Antibody edits against a DUF1795 domain protein

The binder covers a patch of loops and neighbouring strands, rich in arginine and dotted with acidic side chains, on a DUF1795 domain-containing protein from Planctomycetaceae. The binder is an antibody Fv. Nothing here comes from an assay: the structures and all effects on binding are a model's predictions.

Target sequence: MSKTYASAGIQFIYPEDWELTEERGRDELTVSVNDGGTAQWSITLLREQPDPRHVLDQAVQAFREEYDELDIDESTLDLADQPALAVDLDFACFELLNSAFLRAFSVPGRTVLVLYQMTDHELEFLEPIFEAINSSLKIESAGD

Starting binder: VH: EVQLEQSGAELMKPGASVKISCKATGYDITEYVMEWIKQRPGHSLEWIGEIDLVIGQTYYNEKVKGKVTFTADASSNTAYMQLSSLTSEDSAVYYCARGGIIFEYWGQGTTLTVSS VL: DIELTQSPATLSVTPGDSVSLSCRASQSIGKRLHWYQQKSHESPRLLIKYASTRLSGIPSRFSGSGSGTDFTLSINSVETEDFGVYFCQQSLDQSVTFGGGTKLDIK

A model of the two together, with the target as the first chain:
């Protein structure tokens, strides 16, 4: 009941019935999976290796510009066996409470941003799914 | 100082294969992307593809898929491009360049002539 | 593939003239456009990155401008060493493309 994404030096497992999209550019690759509704998980790889704090600040600013009230909680945690800067956001969209979770860190040759979000109604059902995706995430070092 | 030194000119017959080398000095090739570019006489630059040694992946221009193979040898700090089933259309100067987004450091070029 | 169209194909000028070289993209590429110079029997040399940022060691008579689909390389007071071919390159798409080139010739 799951599929594996394995490309561009990353690997993760996601639900079989979720849709996967890739947006490949020269500097930036974004891979997203979604349930066809409001739930989304994405990973972005940046070749120019910007500072993870700068990446998070830019992403949070985009949310501030979109939403009037934004509740922000900053922390650190581990993701893909890496220490990561973390920001948790709460906001209202179309009269529904939403949560967004941002994680940023550096690996050799790239800066990584993980972003996932869901509505409040979905939290209990989706949180274990997102945690499973996060736990499956692997970032490969350079090799043959 | 970053330098890329390519192997010398090649004169080949149709149907043969050739391997062009690009030796890097002044940096470790396993920390960067190596690009390959073709230029026929009087023509523009044509991107062939790259070997991304940071993540261990190769990317080829769709037009050359199946004709070109990129490899590298970390111990000699050298990247390679192999061209197979040569035709007169393969006659060109071939460049390696340290890349990714922009191509700041270039090899001197390797002239390949394929003649009947 | 993103196509880059350079014009004119050839530009004949006298040293001291000021010139503008055009590169037009088939779709918006933001500022992901870079300029190279290739002199006869030499490898290309990167001049301008991200439409307008001059690399270290490039003379100030070279400047770049533009965004989206229309880009210009300007050379104020052309010097004899500037004759050669100029190429634009886009970095939006994973598949890199170059323009057809503009040859800057002595009149």
């Amino acid at each position: 009941m799951s599929k594996t994404y394995a490309s561009a030096g990353i690997q993760f497992i996601y639900p079989e019935d979720w849709e996967l999209t890739e947006e490949r550019g020269r500097d930036e690759l974004t891979v997203s999976v979604n349930d066809g509704g409001t739930a989304q998980w994405s990973i972005t790889l940046l070749r120019e290796q910007p500072d993870p704090r700068h990446v998070l600040d830019q992403a949070v600013q985009a949310f501030r510009e979109e939403y009037d009230e934004l509740d922000i909680d900053e922390s650190t945690l581990d993701l893909a066996d890496q220490p990561a800067l973390a920001v948790d956001l709460d906001f209202a969209c179309f009269e529904l409470l939403n949560s967004a979770f941002l994680r940023a860190f550096s690996v050799p040759g790239r800066t990584v941003l993980v972003l996932y979000q869901m509505t409040d109604h979905e939290l209990e059902f989706l949180e274990p799914i997102f945690e499973a995706i996060n736990s499956s995430l692997k970032i490969e070092s350079a090799g043959d | 100082e970053v330098q890329l030194e390519q192997s010398g000119a090649e004169l080949m017959k149709p149907g043969a294969s050739v391997k062009i080398s690009c030796k890097a000095t002044g940096y470790d090739i396993t920390e960067y992307v190596m690009e390959w570019i073709k230029q026929r006489p009087g023509h523009s630059l044509e991107w062939i593809g790259e070997i991304d040694l940071v993540i261990g992946q190769t990317y080829y221009n769709e037009k050359v898929k199946g004709k070109v193979t990129f490899t590298a040898d970390a111990s000699s700090n050298t990247a390679y491009m192999q061209l197979s089933s040569l035709t007169s259309e393969d006659s060109a100067v071939y460049y390696c360049a340290r890349g990714g987004i922009i191509f700041e450091y270039w090899g001197q070029g390797t002239t390949l002539t394929v003649s009947s | 593939d993103i196509e880059l169209t350079q014009s004119p194909a050839t530009l004949s000028v006298t040293p001291g003239d000021s010139v503008s070289l055009s590169c037009r993209a088939s779709q918006s590429i933001g500022k992901r456009l870079h300029w190279y110079q290739q002199k006869s029997h030499e490898s290309p040399r990167l001049l301008i990155k991200y439409a307008s940022t001059r690399l270290s060691g490039i003379p100030s008579r070279f400047s770049g401008s533009g965004s989206g689909t229309d880009f210009t390389l300007s050379i104020n007071s052309v010097e004899t060493e500037d004759f050669g071919v100029y190429f634009c390159q886009q970095s939006l798409d994973q598949s890199v493309t170059f323009g057809g080139g503009t040859k800057l010739d002595i009149k």

Numbering is sequential along each chain. Binder residues are labelled heavy or light; all others belong to the target. Each mutant is built from, and compared with, the best design so far, called the incumbent.

At the start, target Arg26 forms salt bridges with heavy Glu35 and Glu50 and hydrogen bonds with the backbone of both CDR3 loops. Target Arg47 pairs with heavy Glu50 and Asp52, while heavy Ile55 rests against target Ala8 and Arg110.

Following heavy Tyr59 to Lys, heavy Ile101 to Pro and light Ser91 to Asp, predicted binding is greatly reduced. In the incumbent, heavy Ile101 lies against target Arg26, Asp27 and Arg47, and light Ser91 against Arg26. The mutant has no reliable pose, so its contacts are unknown. Proline may distort the loop, and lysine brings positive charge toward arginines.

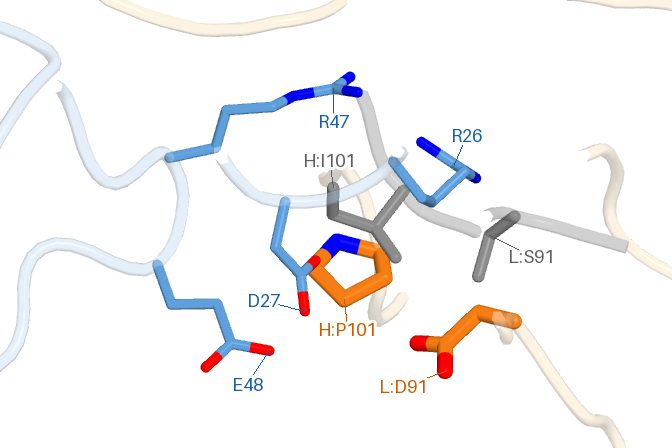
Heavy Ile101 to Pro and light Ser91 to Asp near target Arg26, Asp27, Arg47 and Glu48, with old side chains gray, new ones orange and target residues blue. Each close-up shows one of several predicted models, with close polar atoms joined by dashes; the discussion ignores those that don't recur across predictions.

Introduced into this binder, light Tyr50 to Asn and light Gln94 to Leu are together a roughly neutral change for predicted binding. The shorter asparagine loses tyrosine's hydrogen bond to target Glu48. The leucine keeps the backbone hydrogen bond to Arg26 and adds packing on Arg24. Loss and gain may cancel, or both may be small. The incumbent stays.

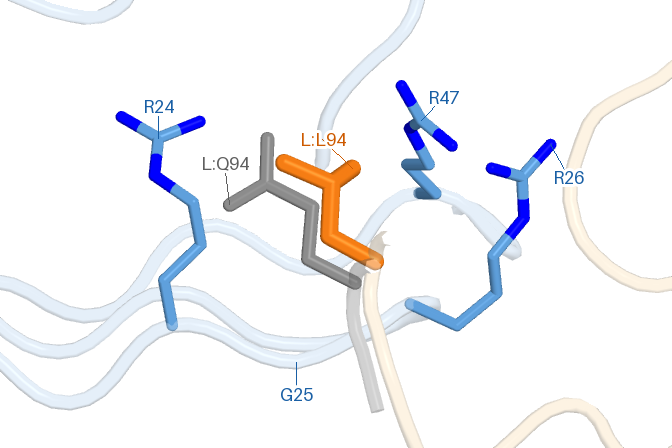
Light Gln94 to Leu beside target Arg24, Gly25, Arg26 and Arg47.

The modelled interaction between the target and the mutant carrying heavy Ile101 to Leu and light Ser91 to Asp suffers badly. Both original residues touch target Arg26, and the mutant cannot be placed with confidence. Leucine is a conservative replacement, so suspicion falls on the aspartate. Even beside an arginine, a carboxylate can be costly if it sheds water without pairing well.

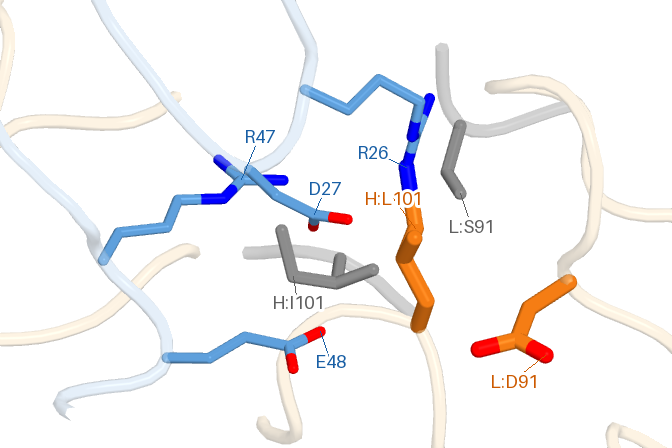
Heavy Ile101 to Leu and light Ser91 to Asp near target Arg26, Asp27 and Arg47.

Following heavy Gly56 to Ala and heavy Ile101 to His, computed binding falls sharply. No dependable pose remains. The glycine has no steady target contact, which makes histidine the likelier cause: its rigid, polar ring may fit poorly where isoleucine meets target Arg26, Asp27 and Arg47.

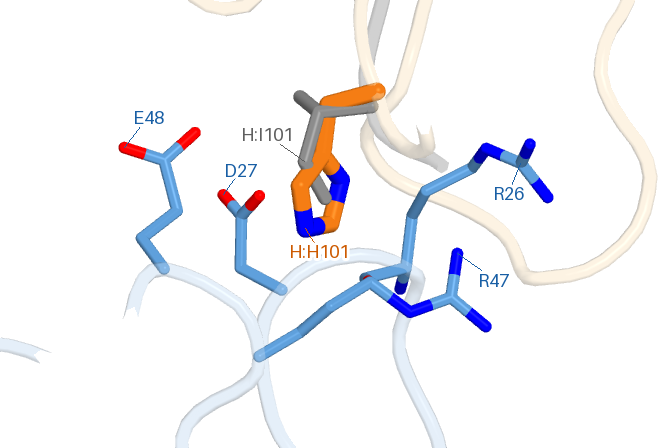
Heavy Ile101 to His among target Arg26, Asp27, Arg47 and Glu48.

In this binder, heavy Val54 to Thr, heavy Ile55 to His and light Leu92 to Val are a major setback for predicted binding. The pose becomes uncertain. Heavy Val54 and light Leu92 make backbone hydrogen bonds with target Ala142 and Arg26, respectively, and heavy Ile55 covers Ala8 and Arg110. Making the two heavy-chain residues more polar may spoil that packing.

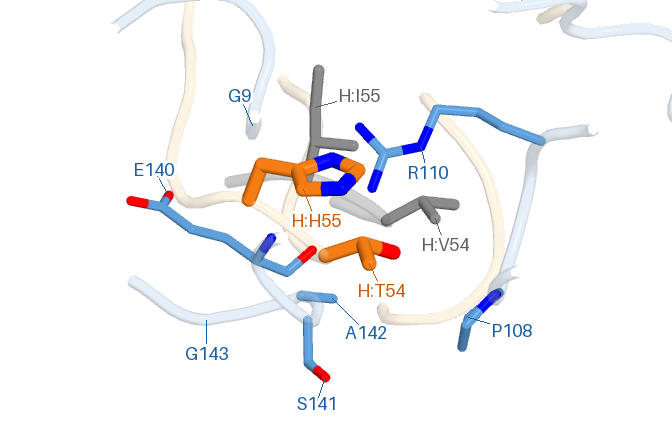
Heavy Ile55 to His and Val54 to Thr, overlaid on the incumbent's pose near target Pro108, Arg110 and Ala142.

The target's interaction with the heavy Tyr59 to Gln, light Ser91 to Asn mutant is predicted to suffer severely. No trustworthy pose emerges. Heavy Tyr59 only grazes target Ala8, Arg24 and Arg47, whereas light Ser91 sits against Arg26. Asparagine is uncharged, so if light 91 is responsible, size may matter there more than charge.

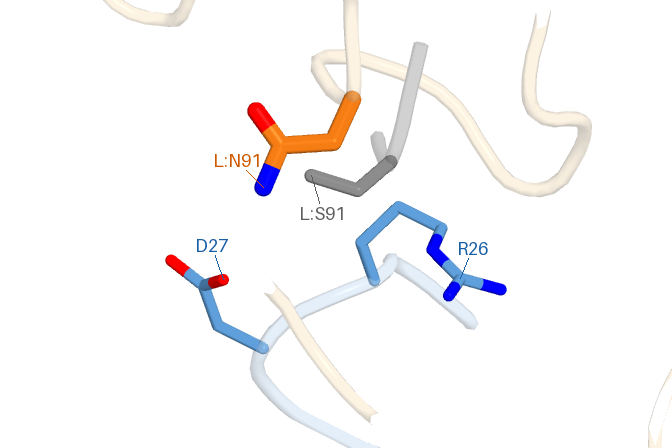
Light Ser91 to Asn next to target Arg26 and Asp27.

Following heavy Leu53 to Ile and heavy Gly100 to Asp, expected binding is much reduced. The model settles on no clear pose. Heavy Leu53 merely brushes target Ala142, but the backbone of heavy Gly100 hydrogen bonds to Arg26. Adding a side chain could crowd that arginine or bend the loop, outweighing any charge attraction.

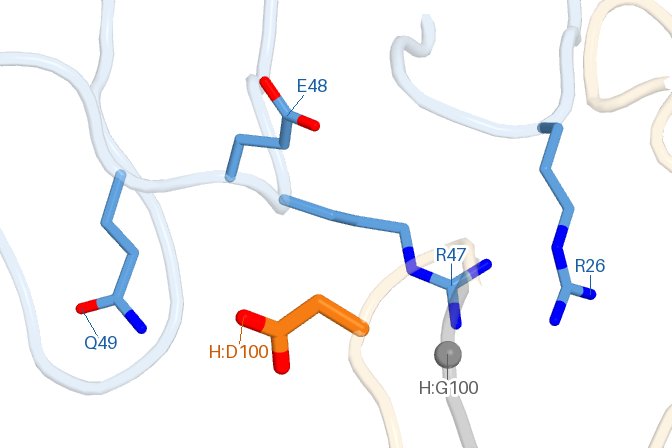
Heavy Gly100 to Asp near target Arg26, Arg47 and Glu48.

Introduced together, heavy Leu53 to Phe, light Leu92 to Ile and light Asp93 to Ile are a large setback for modelled binding. The mutant's placement is unreliable. Light Leu92 pairs its backbone with that of target Arg26, and light Asp93 skims Gly25 and Arg26. Adjacent beta-branched residues may reshape this loop, which also loses an acid near the arginine.

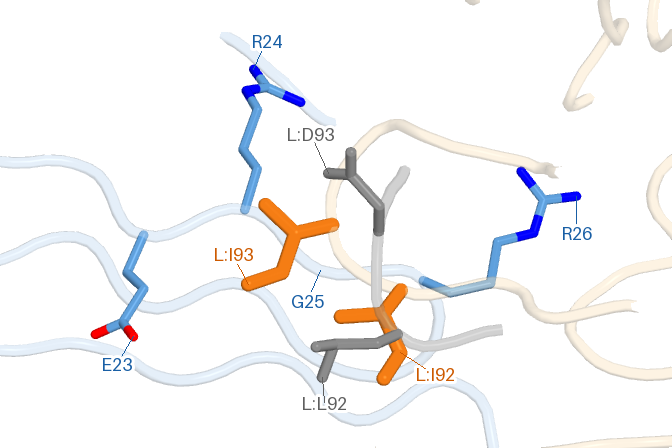
Light Asp93 to Ile and Leu92 to Ile, overlaid on the incumbent's pose beside target Arg24, Gly25 and Arg26.

The predicted interaction between the target and the mutant with heavy Ile101 to Met, light Gln94 to Leu and light Val96 to Ala benefits. The methionine keeps contact with target Arg26 and Asp27 and trades Arg47 for Glu48. Light Leu94 again adds packing on Arg24, light Ala96 still touches Arg26, and heavy Phe103 now meets Arg26 too. A flexible methionine and a smaller alanine may let the arginine settle more comfortably, though no edit is isolated. This mutant becomes the incumbent.

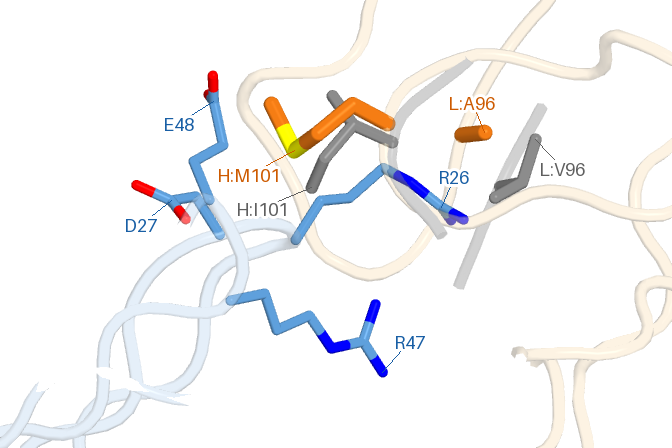
Heavy Ile101 to Met and light Val96 to Ala around target Arg26, Asp27, Arg47 and Glu48.

Following heavy Leu53 to Val, heavy Tyr59 to Lys and light Leu94 to Asn, predicted binding drops steeply. No pose is convincing. In this incumbent, heavy Tyr59 hydrogen bonds to target Arg24 and light Leu94 packs on it. Lysine could repel that arginine, while asparagine offers less nonpolar surface for its hydrocarbon stem.

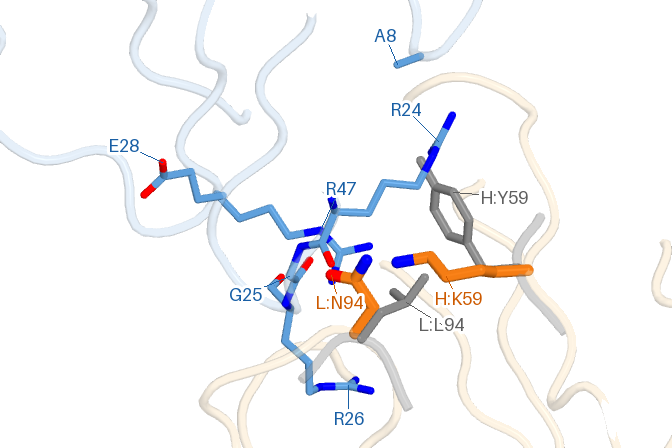
Light Leu94 to Asn and heavy Tyr59 to Lys, overlaid on the incumbent's pose near target Arg24, Arg26 and Arg47.

For this binder, heavy Leu53 to Asn, heavy Gly100 to Tyr and light Ala96 to Tyr are a severe setback for computed binding. The pose is again in doubt. Heavy Gly100 and light Ala96 both contact target Arg26, and bulky rings probably fill the space it needs.

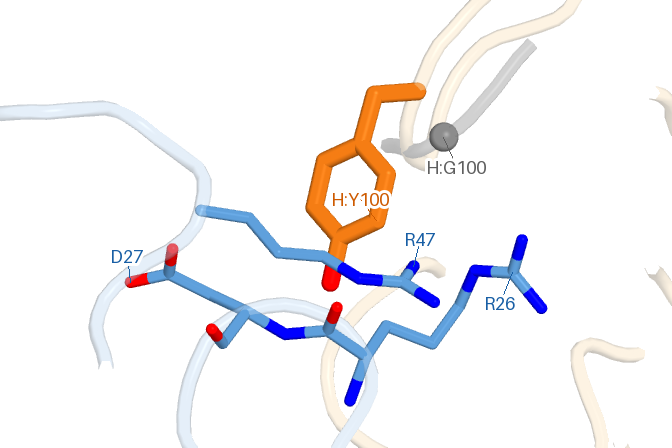
Heavy Gly100 to Tyr, overlaid on the incumbent's pose near target Arg26, Asp27 and Arg47.

The interaction between the target and the heavy Gln57 to Leu, heavy Ile102 to Ser mutant is expected to benefit. Heavy 57 rests on target Ala8 before and after, and leucine is plausibly the better partner for a methyl group. Heavy 102 has no steady contact in either form, so any contribution is probably indirect. Both edits pass into the new incumbent.

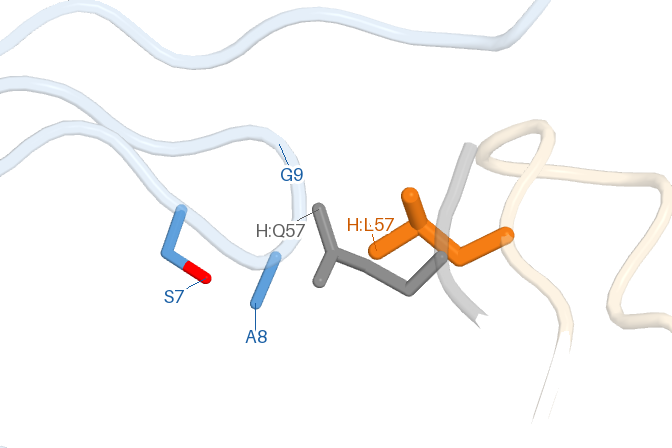
Heavy Gln57 to Leu beside target Ser7, Ala8 and Gly9.

Following light Leu55 to Glu and light Ser91 to Ala, modelled binding is enhanced. Light 55 stays clear of the target. Light Ser91 by now only grazes target Arg26, whereas alanine packs against it, suggesting that a small nonpolar group suits this spot. Elsewhere, heavy Asp52 gains a salt bridge with Arg24, heavy Val54 packs on Arg110, and light Asp93 gains a backbone hydrogen bond to Arg26. This mutant takes over as incumbent.

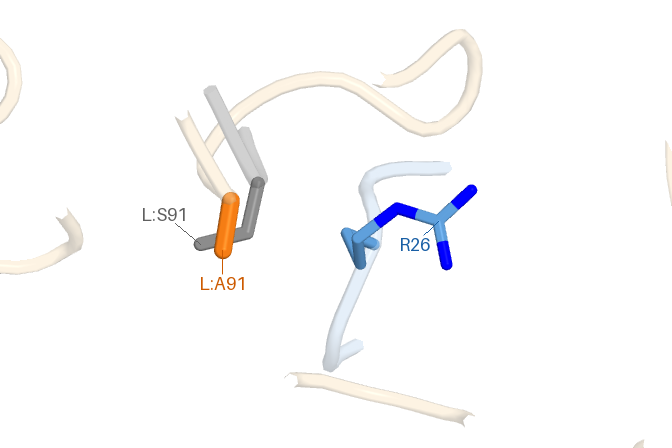
Light Ser91 to Ala next to target Arg26.

Introduced into this binder, heavy Glu31 to Gly, heavy Gly56 to Asp and light Ser95 to Gln are an improvement for predicted binding. None of these positions holds a steady target contact before or after, and heavy Phe103 loses its packing on Arg26, so the contacts do not explain the gain. All three edits are carried forward.

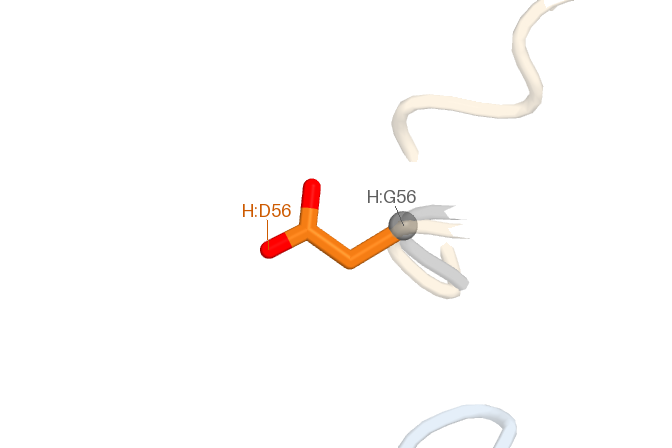
Heavy Gly56 to Asp, with no target residue close enough to be drawn.

The computed interaction between the target and the heavy Glu50 to Lys, heavy Phe103 to Trp mutant suffers greatly. No reliable pose is found. Heavy Glu50 bridges target Arg26 and Arg47, so reversing its charge probably replaces attraction with repulsion. Tryptophan also adds bulk where phenylalanine just reaches Arg26.

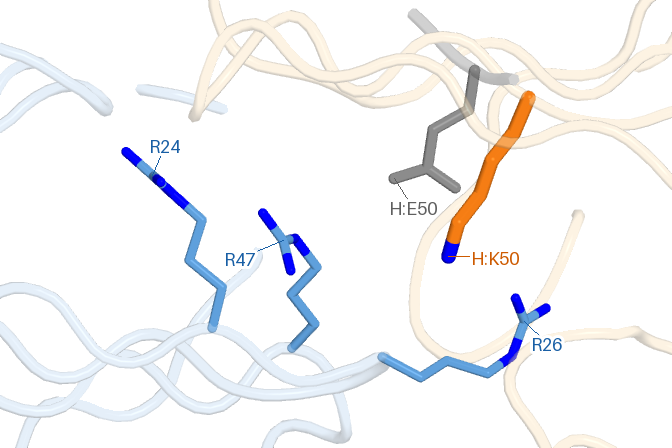
Heavy Glu50 to Lys among target Arg24, Arg26 and Arg47.

Following heavy Asp52 to Glu, light Leu92 to Ser and light Leu94 to Phe, predicted binding is strongly reduced. In the incumbent, heavy Asp52 pairs with target Arg47 and Arg110; the longer glutamate keeps only Arg47. Both edited light residues retain their contacts, but light Arg32 loses a salt bridge with Asp27, and light Asp93 its hydrogen bond to Arg26. New packing by heavy Val54 on Pro108 and light Ala96 on Arg26 apparently does not compensate. Keeping a charge need not keep its geometry.

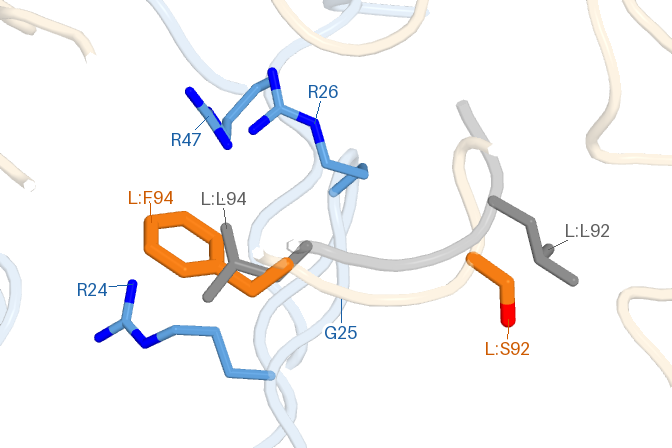
Light Leu94 to Phe and Leu92 to Ser beside target Arg24, Gly25, Arg26 and Arg47.

Made together, heavy Asp52 to Tyr, light Ala91 to Gln and light Ala96 to Gln are a large setback for expected binding. The pose is uncertain. Tyrosine cannot replace the aspartate's salt bridges to target Arg47 and Arg110, and the glutamines may crowd Arg26, which the alanines touch only lightly.

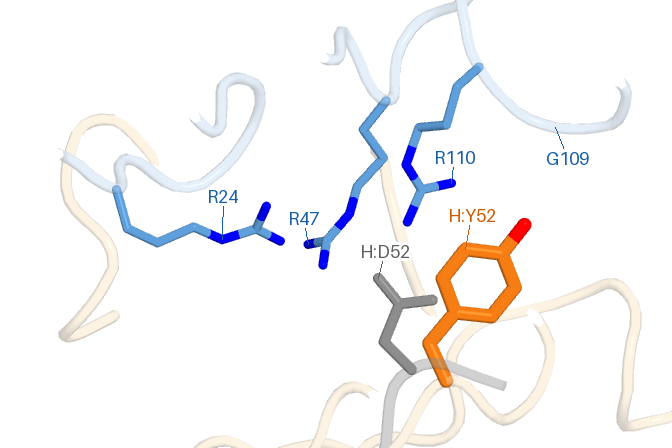
Heavy Asp52 to Tyr, overlaid on the incumbent's pose near target Arg24, Arg47 and Arg110.

The best design is the remaining incumbent, predicted to bind far better than the start and with a confidently modelled interface. Relative to the start, it carries heavy Gly31, Asp56, Leu57, Met101 and Ser102, and light Glu55, Ala91, Leu94, Gln95 and Ala96.

Final binder: VH: EVQLEQSGAELMKPGASVKISCKATGYDITGYVMEWIKQRPGHSLEWIGEIDLVIDLTYYNEKVKGKVTFTADASSNTAYMQLSSLTSEDSAVYYCARGGMSFEYWGQGTTLTVSS VL: DIELTQSPATLSVTPGDSVSLSCRASQSIGKRLHWYQQKSHESPRLLIKYASTRESGIPSRFSGSGSGTDFTLSINSVETEDFGVYFCQQALDLQATFGGGTKLDIK

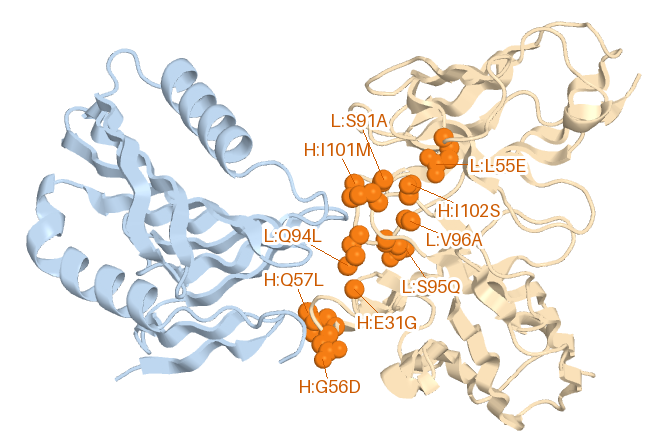
The whole final complex, with the target pale blue, the binder pale orange and side chains that differ from the start as orange spheres.

The predictions favor a binder that surrounds target Arg26 and pairs the nearby arginines with well-placed acids: heavy Glu35 and Glu50 for Arg26, Glu50 and Asp52 for Arg47, and Asp52 for Arg110. Heavy Gly100 and light 92 to 94 hold Arg26 through backbone hydrogen bonds. Light Arg32 pairs with target Asp27 and Glu28, and light Tyr50 hydrogen bonds to Glu48.

Around this polar core, the predictions favor small residues at light 91 and 96, flexible methionine at heavy 101, aliphatic side chains at heavy 54, 55 and 57 toward target Arg110 and Ala8, and heavy Tyr59 and light Leu94 against Arg24. They disfavor lysine facing the arginines, any replacement tried for heavy Gly100 or Asp52, and larger side chains at light 91 or 96. Mutants altering heavy Leu53 or light Leu92 also fare poorly. Because every mutant combines edits, these preferences are inferences from the overall pattern.